# Minibinder variants against a leucine-rich repeat protein

The binder covers a leucine-rich surface near the N-terminus of the target sequence, made of short strands, a helical turn and connecting loops. The target is a Leucine Rich Repeat domain protein from Gammaproteobacteria, possibly one domain of a longer chain, and the minibinder has 69 residues. Nothing here is measured: all structures and effects on binding are computed.

Target sequence: MDTALKLDTLSPLGNLKHLELLHITNLKVADESLAFVEHLRSLKELQVSNQFPTEEYAALKAKCGDVKCTHFAPYIYSGLKCSNCGSGQAMVIGKRKPFVCPDCNPKKLEKYQSQFENMVENAT

Starting binder: QEFRLPDGRRFAADSDLKLVINPAVIDRVRRVLRVITVVDENGLLRVRIFIYDENGKVLDVLEVVRREQ

In silico complex, binder last:
């Protein structure tokens, strides 16, 4: 399902200096940026959809690692099952990234994990 | 570009829509939660973003209105 709203940017949210919880889903963001989150010095929890490039999440993990966010990871499990073996599918974090079965394609998943870790290191 | 609701209705996407925060409440905002989408009796798509203070009281509802295609 596509979202009902497409915004140019979330950057105006960066002005909310006391914001503690940001939960925004069902929203397409044209500039594909989470850079505004860096300015939210009071933020404790972030929940956004998997629509942003991987490096956006990795940069935030490096700069805002104390913020609770499930997407500050190379992949997460969403409950989908692998059609080949029945194991849980890993949703690789980032725009247009695939689901990968850890049992059928462990090396592919290791590659994405290494790429994410490198992005976090480079953003530090 | 188009948005598609779960019931199959479609609306035009517009990447130029802007998010505007009421400056009068900026310092009190503690939570910004979820987008709710409704189609009113006139066929207009209304999308709402709820903004809350530290006690969970609604300070503002940001609303964008679009016509069904």
């Amino acid at each position: 399902m596509d979202t009902a709203l497409k915004l140019d940017t979330l950057s105006p949210l960066g002005n909310l200096k006391h914001l503690e919880l940001l939960h925004i889903t069902n929203l397409k963001v044209a500039d594909e940026s989470l850079a505004f989150v860096e300015h939210l010095r009071s933020l404790k929890e972030l929940q956004v959809s998997n629509q942003f490039p991987t490096e956006e999440y990795a940069a935030l993990k490096a700069k805002c690692g104390d913020v609770k966010c499930t997407h500050f990871a190379p992949y997460i499990y969403s409950g989908l099952k692998c059609s080949n073996c029945g194991s849980g599918q890993a949703m690789v974090i980032g725009k247009r990234k695939p689901f990968v079965c850890p049992d059928c394609n462990p090396k592919k998943l290791e590659k994405y994990q290494s790429q994410f870790e490198n992005m976090v290191e480079n953003a530090t | 570009q188009e948005f598609r609701l779960p019931d199959g209705r479609r609306f035009a996407a517009d990447s130029d829509l802007k998010l505007v925060i009421n400056p009068a409440v900026i310092d009190r905002v503690r939570r910004v939660l979820r987008v709710i989408t409704v189609v009113d009796e006139n066929g207009l798509l209304r999308v709402r973003i709820f903004i809350y203070d530290e006690n969970g009281k609604v300070l503002d509802v940001l609303e964008v209105v679009r016509r069904e295609q």

Each candidate is built on the current lead and compared with it, beginning with the starting binder.

## 1. Position 29

V to I at position 29 underperforms in silico. The valine sits in a binder loop against target L16, and with isoleucine the complex has no reliable predicted arrangement. Since the mutation adds only a methylene group, the site may have little spare room.

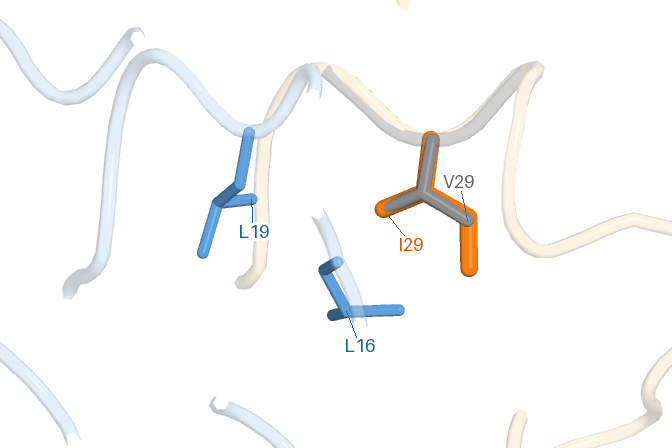
V to I at position 29, with the old side chain in gray, the new one in orange and target L16 and L19 in blue. Only one of the repeated predictions is pictured each time, with dashes for its possible hydrogen bonds; the description keeps to bonds found in a majority of the models.

## 2. Position 30

Predicted affinity decreases with R to F at position 30. This arginine, in binder strand 3, lies against target H18 and E20, while its backbone hydrogen-bonds to that of target E20 and L21. The variant cannot be placed with confidence, but an aromatic ring plausibly suits these polar neighbors less than a flexible, positive side chain.

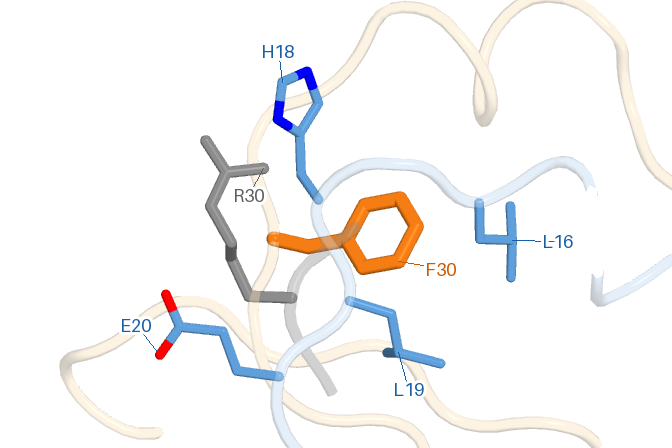
R to F at position 30, beside target L16, H18, L19 and E20.

## 3. Positions 21 and 32

Together, I to V at position 21 and V to P at position 32 are strongly disfavored by the calculation. In the current lead, loop residue I21 touches target P12 and L13. Binder V32 nestles among target L19, L22 and I24 and pairs its backbone with target L21 and H23.

No dependable pose emerges. Proline lacks the amide hydrogen used in strand pairing, making it the likelier cause, although the mutations are not separated.

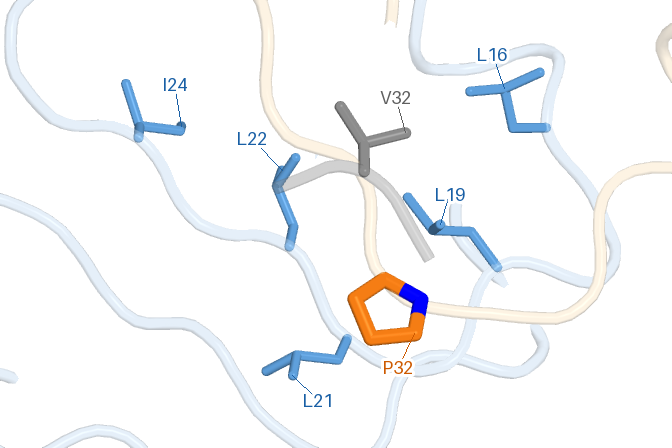
V to P at position 32, among target L19, L21, L22 and I24.

## 4. Position 6

P to A at position 6 lowers predicted affinity. The loop proline only grazes target M1, and the variant's placement is uncertain, so contacts do not explain the result. Proline may help hold the loop's shape.

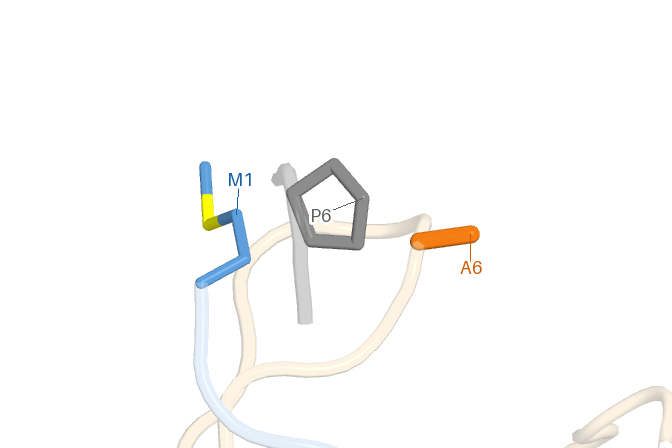
P to A at position 6 near target M1, with the variant overlaid on the earlier pose.

## 5. Positions 29 and 32

The candidate with V to F at position 29 and V to N at position 32 underperforms badly in silico. The first valine meets target L16 and the second meets target L19, L22 and I24. Without a trustworthy pose, the cause stays open: phenylalanine may crowd the loop, while asparagine would put a polar amide among hydrocarbons.

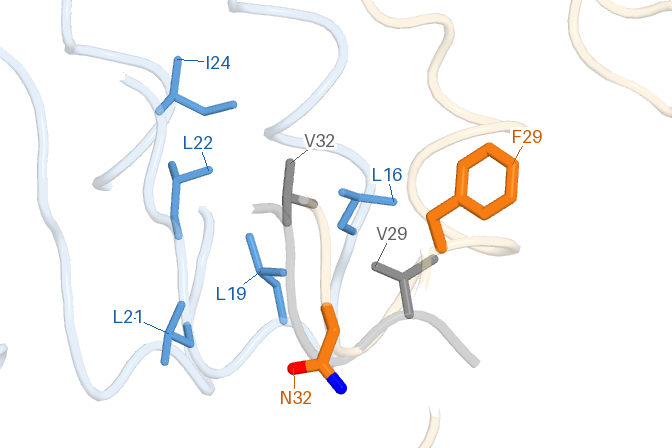
V to F at position 29 and V to N at position 32, overlaid on the earlier pose near target L16, L19, L22 and I24.

## 6. Position 29

With V to P at position 29, predicted affinity decreases sharply. Valine's contact with target L16 gives way to an unresolved binding mode. Proline may distort the loop just before strand 3, and the variants here together suggest that both size and backbone geometry matter.

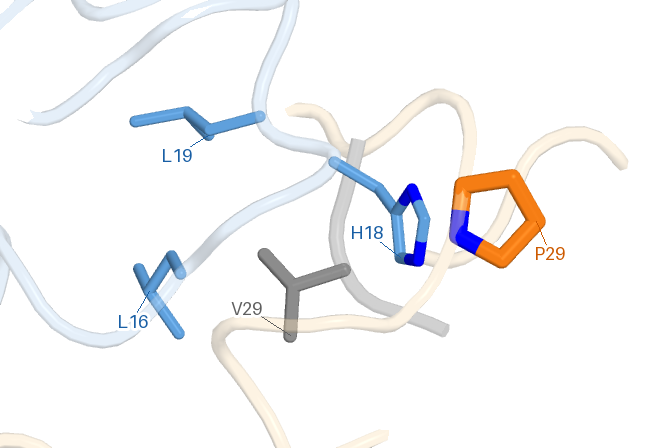
V to P at position 29, overlaid on the earlier pose beside target L16, H18 and L19.

## 7. Position 34

R to Q at position 34 outperforms the starting binder in silico, and this candidate becomes the current lead. Arginine contributes only backbone pairing with target H23. Glutamine keeps that pairing, rests against target I24, N26 and L27, and hydrogen-bonds to the backbone of target T25 and N26. Binder I36 also gains contact with target N26. The shorter, neutral amide, which can both donate and accept hydrogen bonds, appears well matched to this target loop.

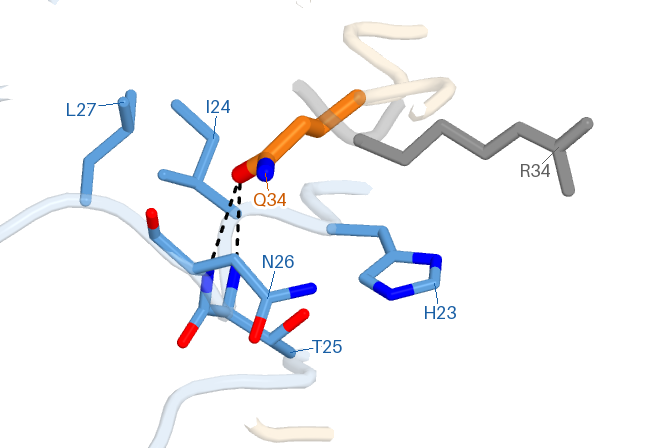
R to Q at position 34, alongside target H23 through L27.

## 8. Position 30

The calculation disfavors R to A at position 30. Alanine gives up the side-chain packing against target H18 and E20, and its backbone partners shift from target E20 and L21 to H18 and E20. Binder I26 and V29 both leave target L16, and new contacts, including binder K18 with target D8, apparently do not compensate. Taken with the phenylalanine result, this suggests a preference for a long, polar side chain.

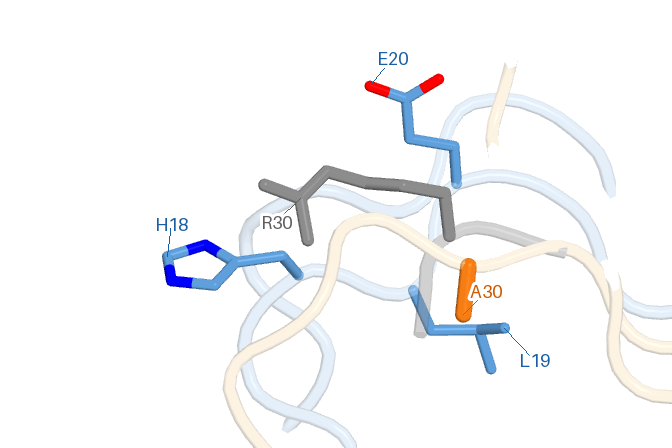
R to A at position 30, beside target H18, L19 and E20.

## 9. Position 32

V to W at position 32 brings a large decrease in predicted affinity. Valine fits against target L19 and L22 within the paired strand, whereas tryptophan yields no convincing complex. The indole is probably too large. Proline, asparagine and tryptophan all depart from valine's compact, nonpolar, strand-friendly character, though only tryptophan is tested alone.

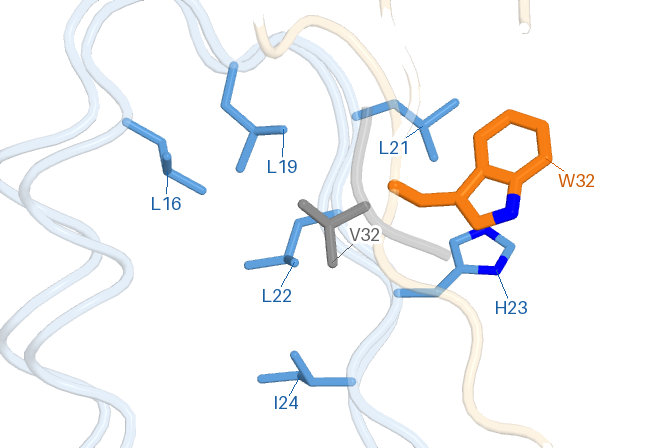
V to W at position 32, among target L16, L19, L22 and I24.

## 10. Position 34

Q to V at position 34 underperforms the current lead in silico. Valine retains backbone pairing with target H23 and contact with target I24 and L27, but cannot make glutamine's hydrogen bonds to target T25 and N26. Binder L33 also loses target L21, while binder L17 and I36 gain packing. Nonpolar contact alone seems not to replace the amide.

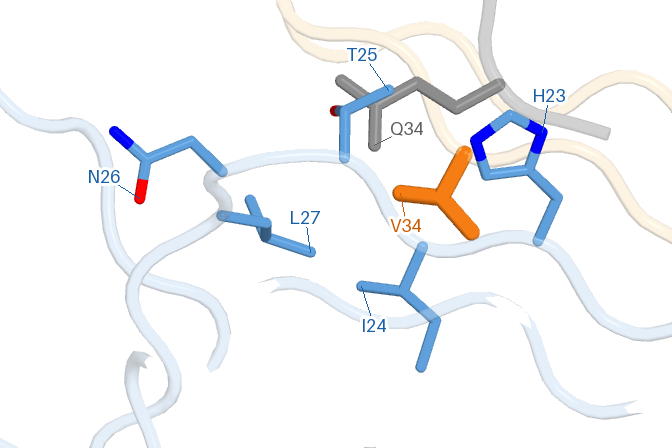
Q to V at position 34, alongside target H23 through L27.

## 11. Positions 31 and 34

Combining R to K at position 31 with Q to R at position 34 is heavily disfavored by the calculation. Binder R31 lies against target L21 in the current lead, and the variant has no reliable pose. Candidate 7 already ranks arginine below glutamine at position 34. Lysine may add to the penalty, but it is not tested alone.

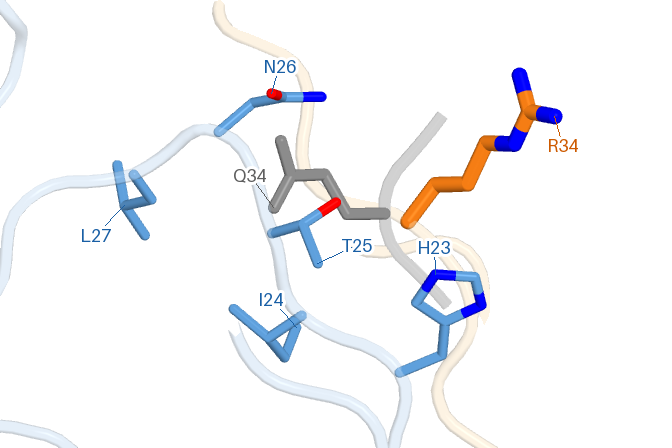
Q to R at position 34, alongside target H23 through L27.

## 12. Position 2

Predicted affinity is essentially unchanged by E to D at position 2, and the mutation is not kept. The strand 1 glutamate merely brushes target N26, and aspartate makes no persistent contact. Shortening a peripheral side chain while keeping its charge probably disturbs little.

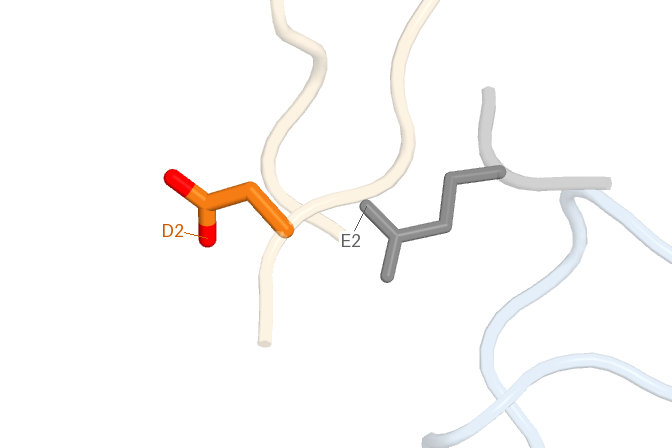
E to D at position 2, with the old binder overlaid on the new pose and no target residue close enough to draw.

## 13. Position 66

R to P at position 66 is disfavored by the calculation. The arginine, in binder strand 5, leans on target L5, while proline has no lasting target contact. Binder K18 loses its salt bridge to target D8 and binder Q34 its packing against target N26, although binder L17 and V64 gain contacts. Proline may both uncover target L5 and disturb the strand.

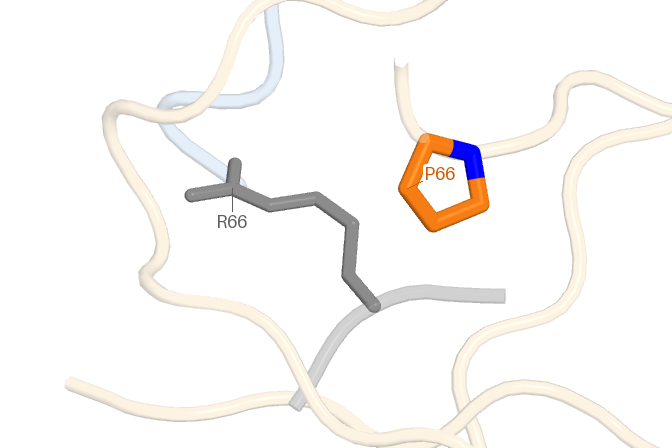
R to P at position 66, with the old binder overlaid on the new pose and no target residue in drawing range.

## 14. Position 51

Predicted affinity increases with I to F at position 51, which joins Q34 in the current lead. The strand 4 isoleucine does not consistently reach the target, but phenylalanine meets target L13 and L16. The larger ring likely fills a hydrophobic gap. Binder L19 and I21 also gain contact with target P12, and binder L17 meets target L5 as binder R66 leaves it.

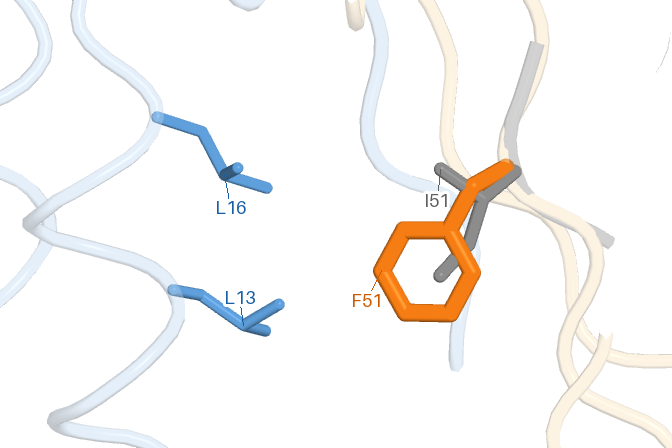
I to F at position 51, beside target L13 and L16.

## 15. Positions 19 and 66

The calculation favors L to I at position 19 together with R to F at position 66, and both are carried forward. Loop residue 19 keeps target P12 and L13 and exchanges target L10 for L7. At position 66, arginine's packing and hydrogen bond with target A4 give way to a ring against target L5. Binder Q1 also gains contact with target L5 and K6, hydrogen-bonding to the latter's backbone. Better coverage of the leucines could explain the gain, but neither mutation can be credited alone.

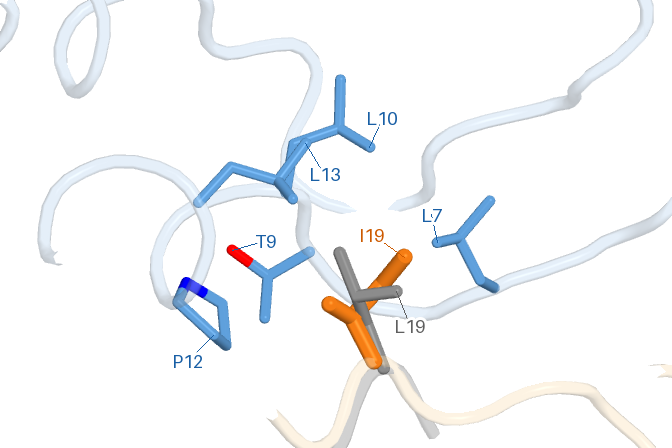
L to I at position 19, near target L7, L10, P12 and L13.

## 16. Positions 4 and 26

R to H at position 4 with I to M at position 26 performs on a par with the current lead in silico, so neither is kept. Histidine loses arginine's salt bridge with target D2 and scarcely reaches that residue. Methionine contacts target N15 instead of L16, and binder F3 gains target T3. These changes may offset one another, or each may matter little.

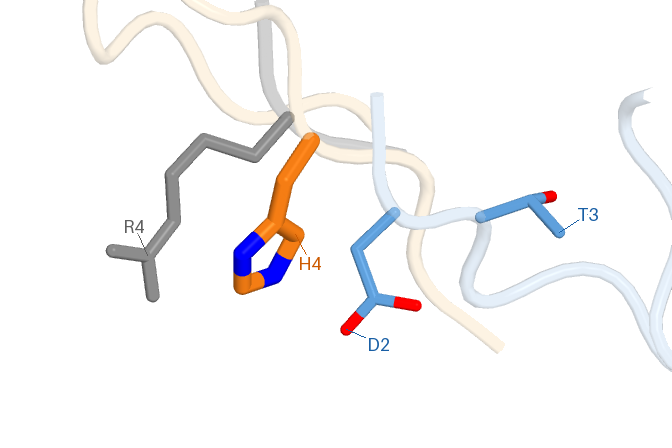
R to H at position 4, beside target D2 and T3.

## The best design

Candidate 15 ranks best overall, with predicted affinity far above the start and a confidently modelled interface. It carries L to I at position 19, R to Q at position 34, I to F at position 51 and R to F at position 66.

Final binder: QEFRLPDGRRFAADSDLKIVINPAVIDRVRRVLQVITVVDENGLLRVRIFFYDENGKVLDVLEVVFREQ

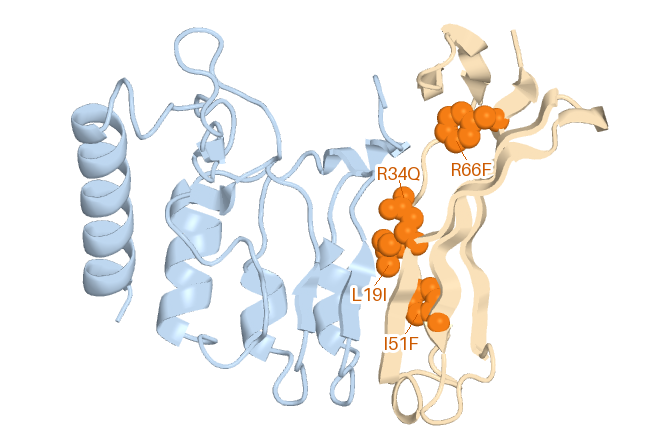
The final complex, with the target in pale blue, the binder in pale orange and side chains that differ from the start as orange spheres.

## What this target wants from a binder

The predictions favor a binder strand, positions 30 to 34, that pairs its backbone with target E20, L21 and H23. Along it, they prefer a long, polar arginine at 30, a compact valine at 32 and a glutamine at 34 that hydrogen-bonds to the backbone of target T25 and N26.

Around that strand, they favor hydrophobic cover for the target's leucines: binder V29 on target L16, binder F51 on target L13 and L16, and, tested only as a pair, binder I19 and F66 on target L7 and L5.

The calculations argue against introducing proline at binder positions 29 or 66, and probably 32, against extra bulk at 29 or 32, and against trading binder P6 for alanine. Aromatic rings are predicted to help where there seems to be space beside a leucine, as at 51, and to hurt at 30 and 32 within the paired strand.